# Reading a nanobody interface with archaeal ribosomal protein uL23

The target, large ribosomal subunit protein uL23 from Archaea: MSSESQVLLYPIHTEKAINYIEKYNTLIFAVSRTATKQQIREEFERKFGAKVEKVRTLITMRGEKRALIKLSPESSAEEIATRLGLL

The starting binder, a nanobody: DVQLQASGGGSVQAGGSLRLSCVASQNISTFNSVGWYRQVPGSQRERVALIVFGQIFYAGSVEGRFTISRDNAKNSIYLQMNNLKPEDSAVYYCRAGSLTIYWGQGTQVTVSS

Here is the predicted structure of the unmutated complex.
């Protein structure tokens, strides 16, 4: 699998991103520029065994595509972040 | 299921270098989080260095001195430790996985003045 075929690239680990985990049950990832919201949902659910409620995307000023991945109440963004070692 | 075998610890004088290796029993290319933790007796394990989705994080106390890397072809995770200090003395553990997180046994690092 090449890096150009990947949908989820890396988690964003800023203070703002940590606040999203705590306040909104939401993880922020850098994603492939060509990734659709459906592709992001599917890869996230497959990789983490979680239920995604909503995906929003944005492009940063530097041209990086980011996804805000809100999880359903039965899934925990904090638990996933802890398992990854981010918390 | 996945076994992690850490090695490369030992005794070294302050200012010296060591390279830790961790070999996995299966392919690690799908592991989203790999890294090293350390523990001094009586304390909790602390994060030393991680690779999470290819993004590298270091504890502030080791930044600039330690370098983490992975070699997926060899199923291995490495920690190059330069300019070692007595406070780096600890048991070092490798940790890797995605949904399930696996721990290796520790390897002792002892740095003398």
């Amino acid at each position: 699998m090449s890096s150009e075929s990947q949908v989820l690239l890396y988690p964003i680990h800023t203070e703002k991103a940590i606040n999203y985990i705590e306040k909104y049950n939401t993880l922020i990832f850098a994603v492939s520029r060509t990734a659709t919201k459906q592709q992001i949902r599917e890869e996230f659910e497959r990789k983490f065994g979680a239920k995604v409620e909503k995906v929003r995307t944005l492009i940063t000023m530097r041209g990086e595509k980011r996804a805000l991945i809100k999880l359903s109440p039965e899934s925990s963004a904090e638990e996933i972040a802890t398992r990854l070692g981010l918390l | 299921d996945v076994q992690l075998q850490a090695s490369g610890g030992g005794s070294v004088q302050a200012g010296g270098s060591l390279r830790l290796s961790c070999v996995a029993s299966q392919n690690i290319s799908t592991f989203n989080s790999v890294g090293w933790y350390r523990q001094v007796p009586g304390s909790q394990r602390e994060r030393v260095a991680l690779i999470v989705f290819g993004q590298i994080f270091y504890a502030g106390s080791v930044e600039g001195r330690f370098t983490i890397s992975r070699d997926n072809a060899k199923n291995s995770i490495y920690l190059q430790m330069n300019n070692l200090k007595p406070e780096d003395s600890a048991v070092y553990y490798c940790r890797a996985g995605s949904l399930t997180i696996y721990w290796g046994q520790g390897t002792q690092v002892t740095v003398s003045s």

The site combines the target's strand residues Leu9, Tyr10, Pro11 and Phe29, helical Lys47, Phe48 and Thr82 to Leu84, and loop residues Leu8, His13 and Gly85 to Leu87. The binder approaches with all three CDR loops and its framework Arg47. Numbering runs sequentially along each chain, without an antibody scheme.

Each effect comes from assessing a predicted interface, so structures and outcomes alike are computed, not measured. Every candidate modifies the current lead, initially the starting binder, and substituted residues are always the binder's.

## 1. Positions 33 and 57

In CDR1, Ser33 touches target Leu84 and hydrogen-bonds to its backbone. In CDR2, Phe57 lies against target His13 and Leu86. Before we order serine 33 to threonine with phenylalanine 57 to isoleucine, do they hurt binding?

Prediction: No, they help, and this becomes the current lead. Thr33 keeps both interactions, while Ile57 retains only His13. Threonine's extra methyl may steady the hydroxyl, but neither substitution can take sole credit.

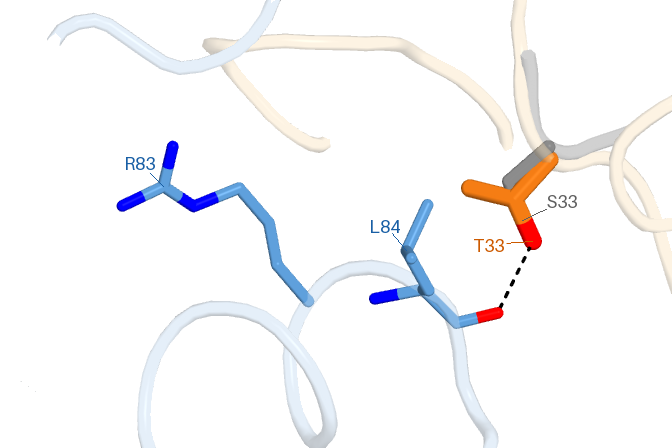
Serine 33 to threonine beside target Arg83 and Leu84, with the old side chain gray, the new orange and target residues blue. These views use one predicted model apiece and draw its polar contacts as dashes; only those that persist from model to model count as bonds in the text.

## 2. Position 99

Leu99 in CDR3 rests on target Phe48, and its backbone hydrogen-bonds to target Arg83. Does leucine 99 to tyrosine make a better binder?

Prediction: No, a far worse one. Tyrosine reaches target Lys47 and Phe48 but gives up the hydrogen bond. Binder Gln55 gains a bond to target Pro11's backbone, yet binder Val52 loses Leu84 and binder Phe53 loses Lys47 and Phe48. The large ring may push CDR2 out of place.

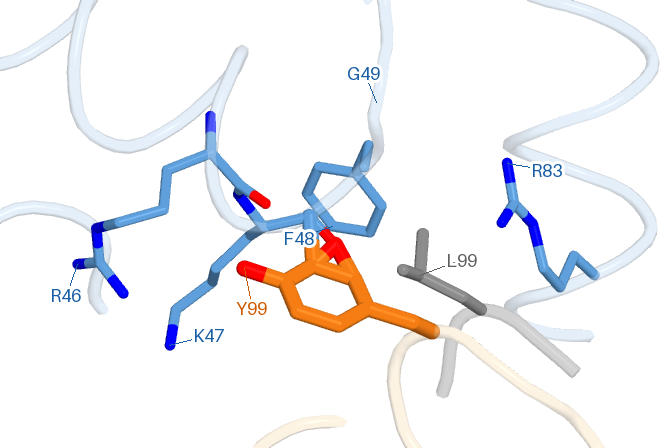
Leucine 99 to tyrosine near target Lys47, Phe48 and Arg83.

## 3. Position 33

Thr33 both touches target Leu84 and bonds to its backbone. Would threonine 33 to glycine bind more weakly than the current lead, or more strongly?

Prediction: Much more weakly, most likely. No reliable bound arrangement emerges. Glycine has neither a hydroxyl nor side-chain carbons, so both holds on Leu84 presumably go.

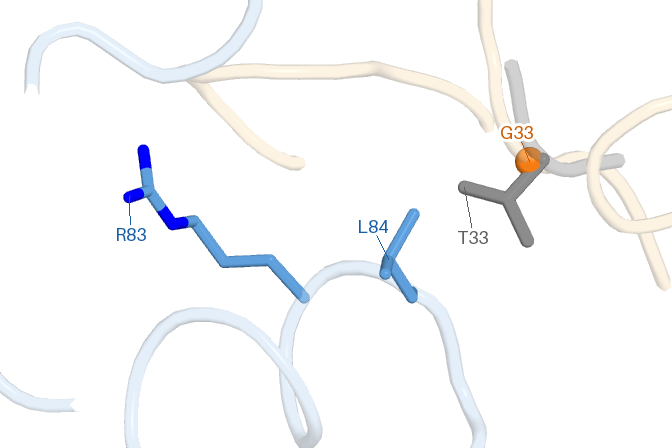
Threonine 33 to glycine beside target Arg83 and Leu84.

## 4. Positions 50 and 98

Leu50 in CDR2 covers target Gly85, and Ser98 in CDR3 grazes target Arg83. Is leucine 50 to aspartate with serine 98 to aspartate a neutral change?

Prediction: No, it is highly detrimental, leaving the binder's placement uncertain. Burying a charge against Gly85 could be costly, though the two substitutions cannot be separated.

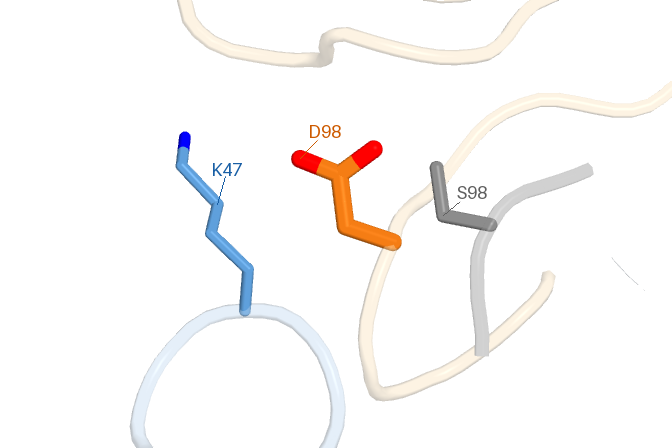
Serine 98 to aspartate near target Lys47.

## 5. Positions 95 and 101

In CDR3, Arg95 hydrogen-bonds to the backbone of target Thr82 and Arg83, while Ile101 leans on Arg83. Do arginine 95 to threonine and isoleucine 101 to tryptophan hurt binding?

Prediction: Yes, it suffers badly, and no convincing complex forms. Threonine is probably too short to make arginine's bonds, and tryptophan may crowd the helix. Either could be responsible.

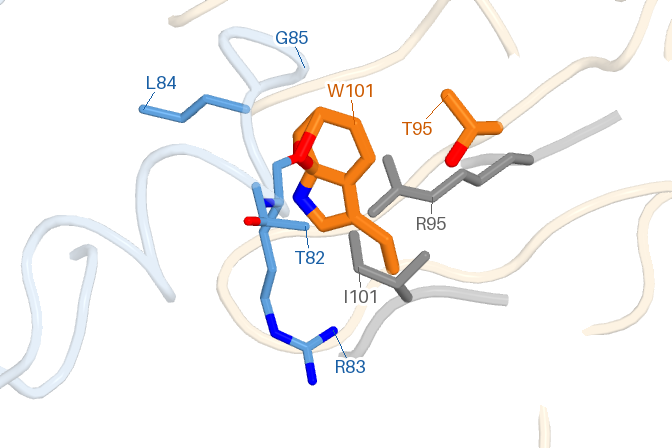
Arginine 95 to threonine and isoleucine 101 to tryptophan beside target Thr82 to Gly85.

## 6. Position 53

Phe53 in CDR2 nestles among target Leu9, Tyr10, Pro11, Phe29, Lys47, Phe48 and Leu84. Does phenylalanine 53 to tyrosine improve the binder?

Prediction: No, it makes it far worse, with no dependable docking. This largely nonpolar pocket probably offers the added hydroxyl neither room nor a partner to replace the water it sheds.

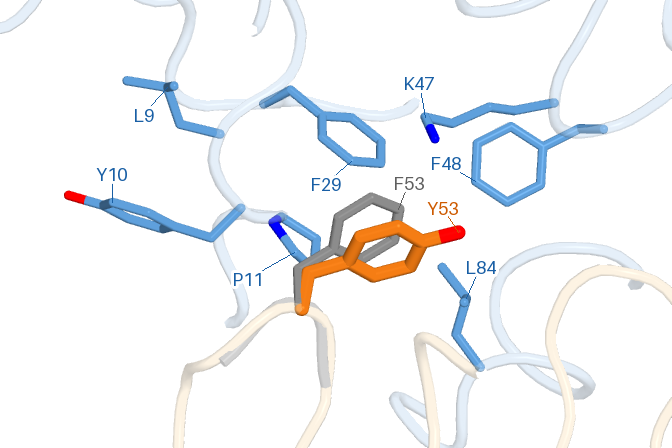
Phenylalanine 53 to tyrosine, overlaid on the earlier pose among target Tyr10, Pro11, Phe29 and Phe48.

## 7. Positions 50 and 57

Leu50 meets target Gly85, and Ile57 meets target His13. Would leucine 50 to tyrosine with isoleucine 57 to valine bind more weakly or more strongly?

Prediction: Far more weakly, most likely. The binder finds no clear seat. Tyrosine may be too bulky so close to the target's backbone, or valine too short, or both.

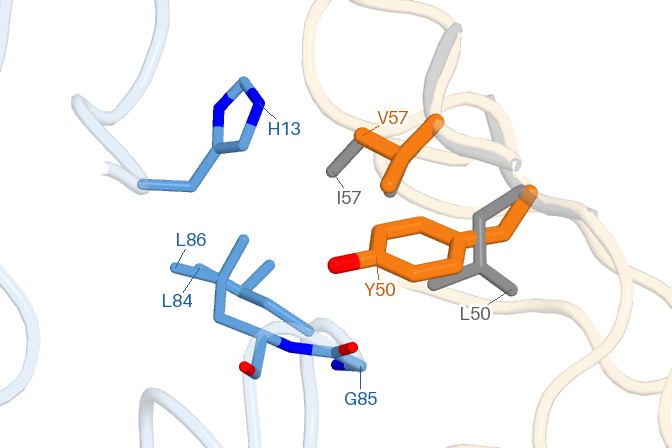
Leucine 50 to tyrosine and isoleucine 57 to valine, overlaid on the earlier pose near target His13 and Gly85.

## 8. Positions 95 and 99

Arg95 bonds to the backbone of target Thr82 and Arg83, and Leu99 contacts target Phe48 and Arg83. Is arginine 95 to leucine with leucine 99 to arginine neutral?

Prediction: No, it is severely detrimental, and the complex becomes uncertain. Leucine's side chain cannot hydrogen-bond, and the new arginine brings positive charge near target Lys47 and Arg83. Both are plausible causes.

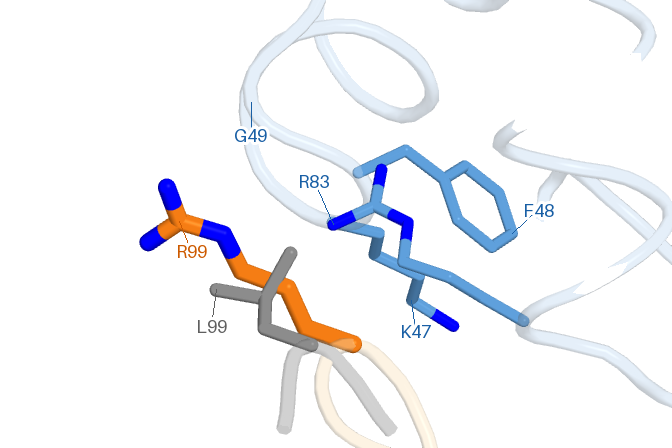
Leucine 99 to arginine near target Lys47, Phe48 and Arg83.

## 9. Position 33

Thr33 sits against target Leu84, bonded to its backbone. Before we order threonine 33 to aspartate, does it hurt binding?

Prediction: Yes, greatly, and no trustworthy binding mode remains. A hydroxyl can donate a hydrogen bond to a backbone carbonyl, whereas charged aspartate cannot and is likely to be repelled.

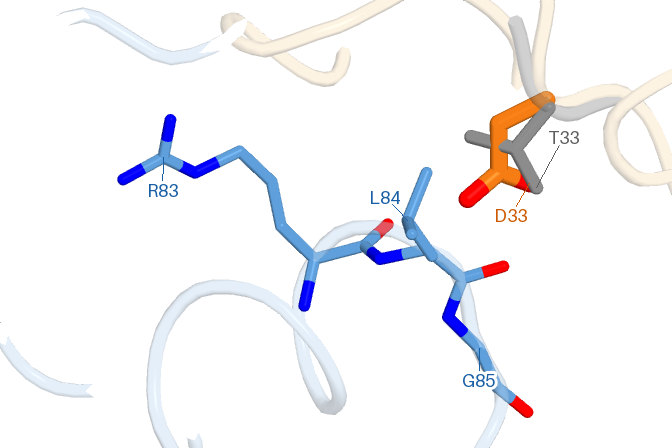
Threonine 33 to aspartate, overlaid on the earlier pose beside target Arg83, Leu84 and Gly85.

## 10. Position 53

Phe53 occupies the pocket around target Pro11 and Phe29. Does phenylalanine 53 to methionine make a better binder?

Prediction: Yes, it does, and this becomes the current lead. Met53 keeps target Tyr10, Pro11, Phe29 and Lys47, adds Leu8, and lets go of Leu9, Phe48 and Leu84. A flexible nonpolar chain may fit more comfortably than a rigid ring, even while touching less.

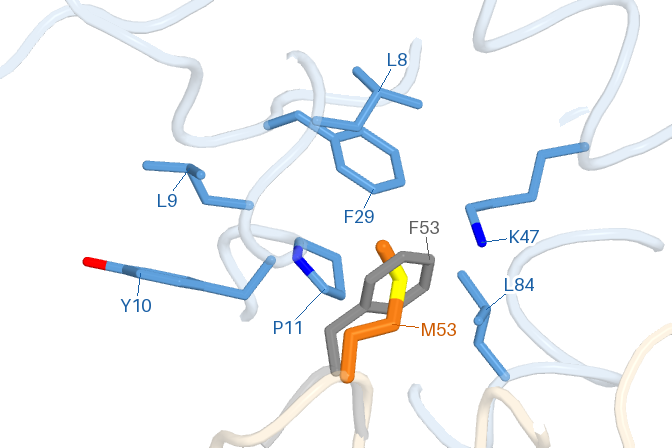
Phenylalanine 53 to methionine among target Leu8, Tyr10, Pro11, Phe29 and Lys47.

## 11. Position 99

In the current lead, Leu99 rests on target Phe48. Would leucine 99 to histidine bind more weakly or more strongly?

Prediction: More strongly, most likely, making this the current lead. His99 leaves Phe48 and only brushes target Arg83, so the contacts do not explain the gain.

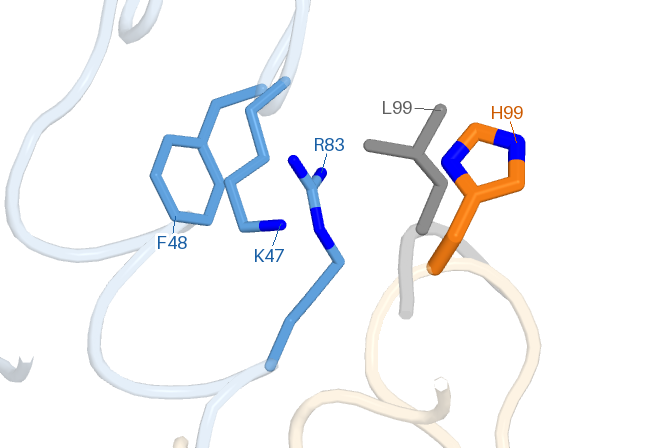
Leucine 99 to histidine near target Lys47, Phe48 and Arg83.

## 12. Positions 57 and 98

Ile57 touches target His13, and Ser98 now lies against target Leu84. Is isoleucine 57 to leucine with serine 98 to arginine neutral?

Prediction: No, it is strongly detrimental. Leu57 still meets His13, but Arg98 finds no lasting partner, and binder Asn32 also loses Leu84. Arginine may disturb the packing around Leu84, although leucine could share the blame.

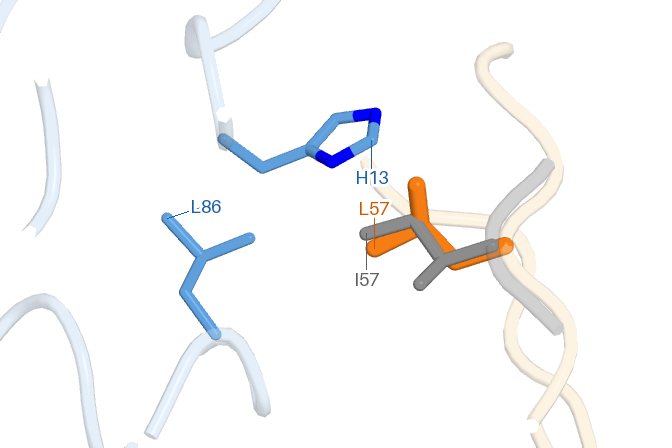
Isoleucine 57 to leucine beside target His13 and Leu86.

## 13. Position 55

Gln55 in CDR2 lies along target Tyr10. Does glutamine 55 to tyrosine hurt binding?

Prediction: No, it is essentially neutral, and the current lead stays. Tyr55 keeps Tyr10 and also reaches target His13. This may be a rim position, where added contact earns little.

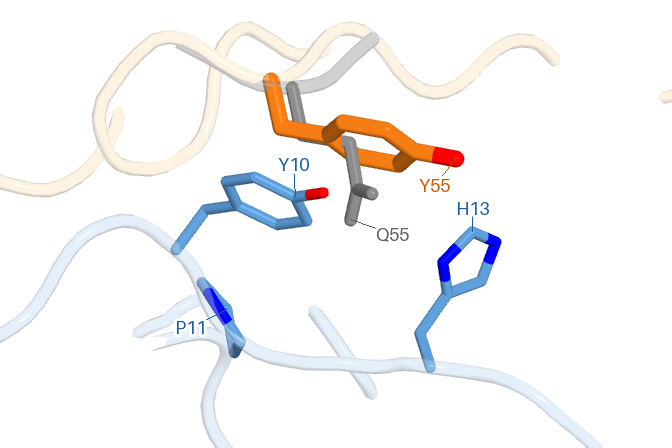
Glutamine 55 to tyrosine near target Tyr10, Pro11 and His13.

## 14. Position 99

His99 makes only glancing contact with target Arg83. Does histidine 99 to valine improve the binder?

Prediction: No, it leaves it far worse. Valine skims target Lys47 and Arg83, which hardly explains so large a loss. Since tyrosine also fares poorly, this position may influence the shape of CDR3 in ways unrelated to size alone.

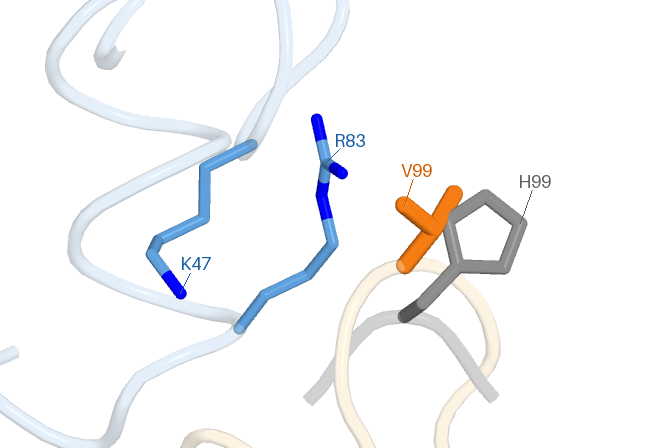
Histidine 99 to valine near target Lys47 and Arg83.

## 15. Position 53

Met53 lies among target Tyr10, Pro11, Phe29 and Lys47. Would methionine 53 to glutamine bind more weakly or more strongly?

Prediction: Much more weakly, most likely, with no credible placement on the target. Glutamine has similar length and flexibility but ends in a polar amide. As with tyrosine, the pocket seems to reject a polar tip.

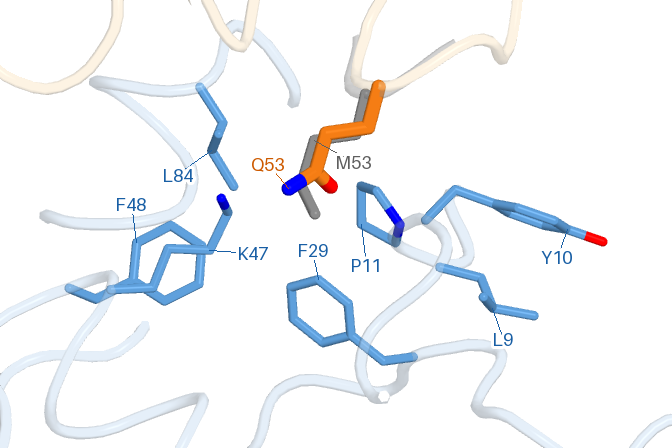
Methionine 53 to glutamine, overlaid on the earlier pose among target Tyr10, Pro11, Phe29 and Lys47.

## 16. Position 57

Ile57 leans on target His13. Is isoleucine 57 to valine, on its own, a neutral change?

Prediction: No, it is highly detrimental. Val57 still touches His13, so the contacts show no clear cause. The missing methyl may loosen the fit, and valine could also account for the loss in candidate 7.

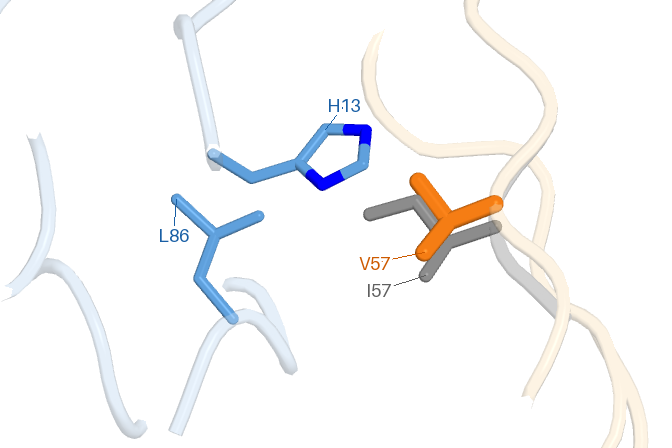
Isoleucine 57 to valine beside target His13 and Leu86.

## 17. Position 53

Met53 spans the pocket from target Tyr10 to Lys47. Before we order methionine 53 to leucine, does it hurt binding?

Prediction: Yes, it suffers heavily. Leu53 keeps target Pro11 and Phe29 but loses Tyr10 and Lys47. Being nonpolar is apparently not enough, as leucine lacks the reach of methionine or phenylalanine.

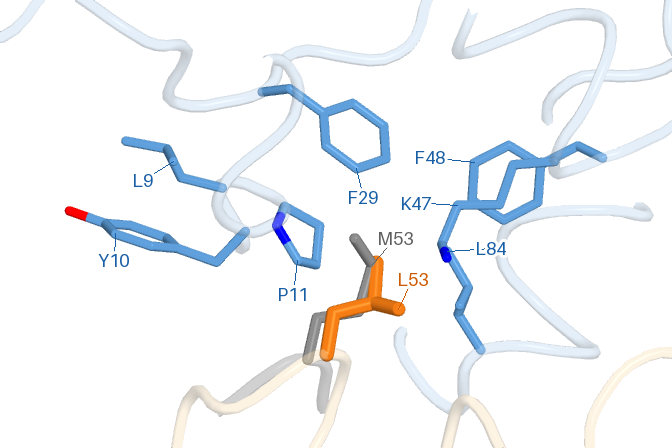
Methionine 53 to leucine among target Tyr10, Pro11, Phe29 and Lys47.

## 18. Position 33

Thr33 still touches target Leu84 and bonds to its backbone. With Met53 and His99 now present, does threonine 33 to glycine make a better binder?

Prediction: No, a worse one, though the drop is smaller than before. Gly33 loses the hydrogen bond and scarcely meets Leu84, while binder Ile101 picks up target Thr82. The intervening substitutions may cushion the loss.

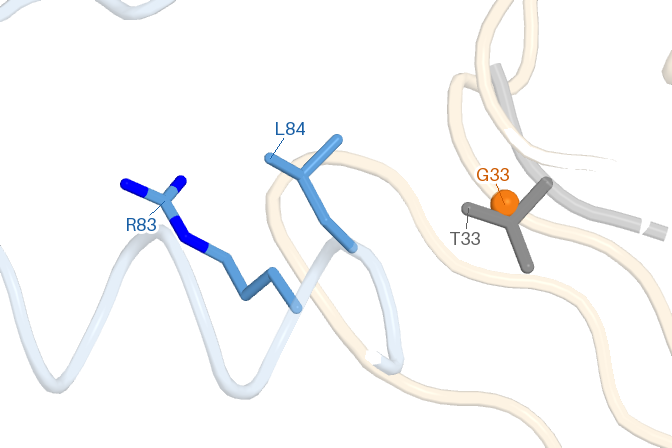
Threonine 33 to glycine beside target Arg83 and Leu84.

## The resulting design

The best design is candidate 11: DVQLQASGGGSVQAGGSLRLSCVASQNISTFNTVGWYRQVPGSQRERVALIVMGQIIYAGSVEGRFTISRDNAKNSIYLQMNNLKPEDSAVYYCRAGSHTIYWGQGTQVTVSS

It carries serine 33 to threonine, phenylalanine 53 to methionine, phenylalanine 57 to isoleucine and leucine 99 to histidine. It is predicted to bind far better than the starting binder, with a confidently modelled interface.

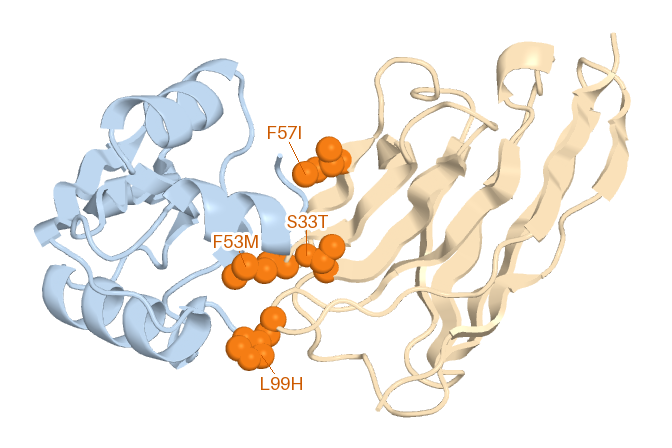
The whole final complex, with the target pale blue, the binder pale orange and side chains that differ from the start as orange spheres.

## What does this target want?

The predictions favor hydrogen bonds to the target's backbone from Arg83 to Leu86. Binder Thr33 bonds to Leu84, Arg95 to Arg83, and Arg47 to Gly85 and Leu86. Position 33 appears to need a small hydroxyl-bearing side chain. Binder Asn32, which bonds to target Lys47, joins Val52 and Ser98 around target Leu84, while Leu50 covers target Gly85.

They also favor a long, nonpolar side chain at binder position 53, with methionine the best tried, in the pocket by target Tyr10, Pro11 and Phe29. Isoleucine suits position 57 against target His13, and position 55 accepts glutamine or tyrosine. Histidine leads at 99 for reasons the contacts leave open.

The modelled results argue against glycine or aspartate at 33, polar tips or leucine at 53, valine at 57, and tyrosine or valine at 99. Keeping binder Leu50, Arg95, Ser98 and Ile101 looks prudent, though they are only ever replaced in paired substitutions.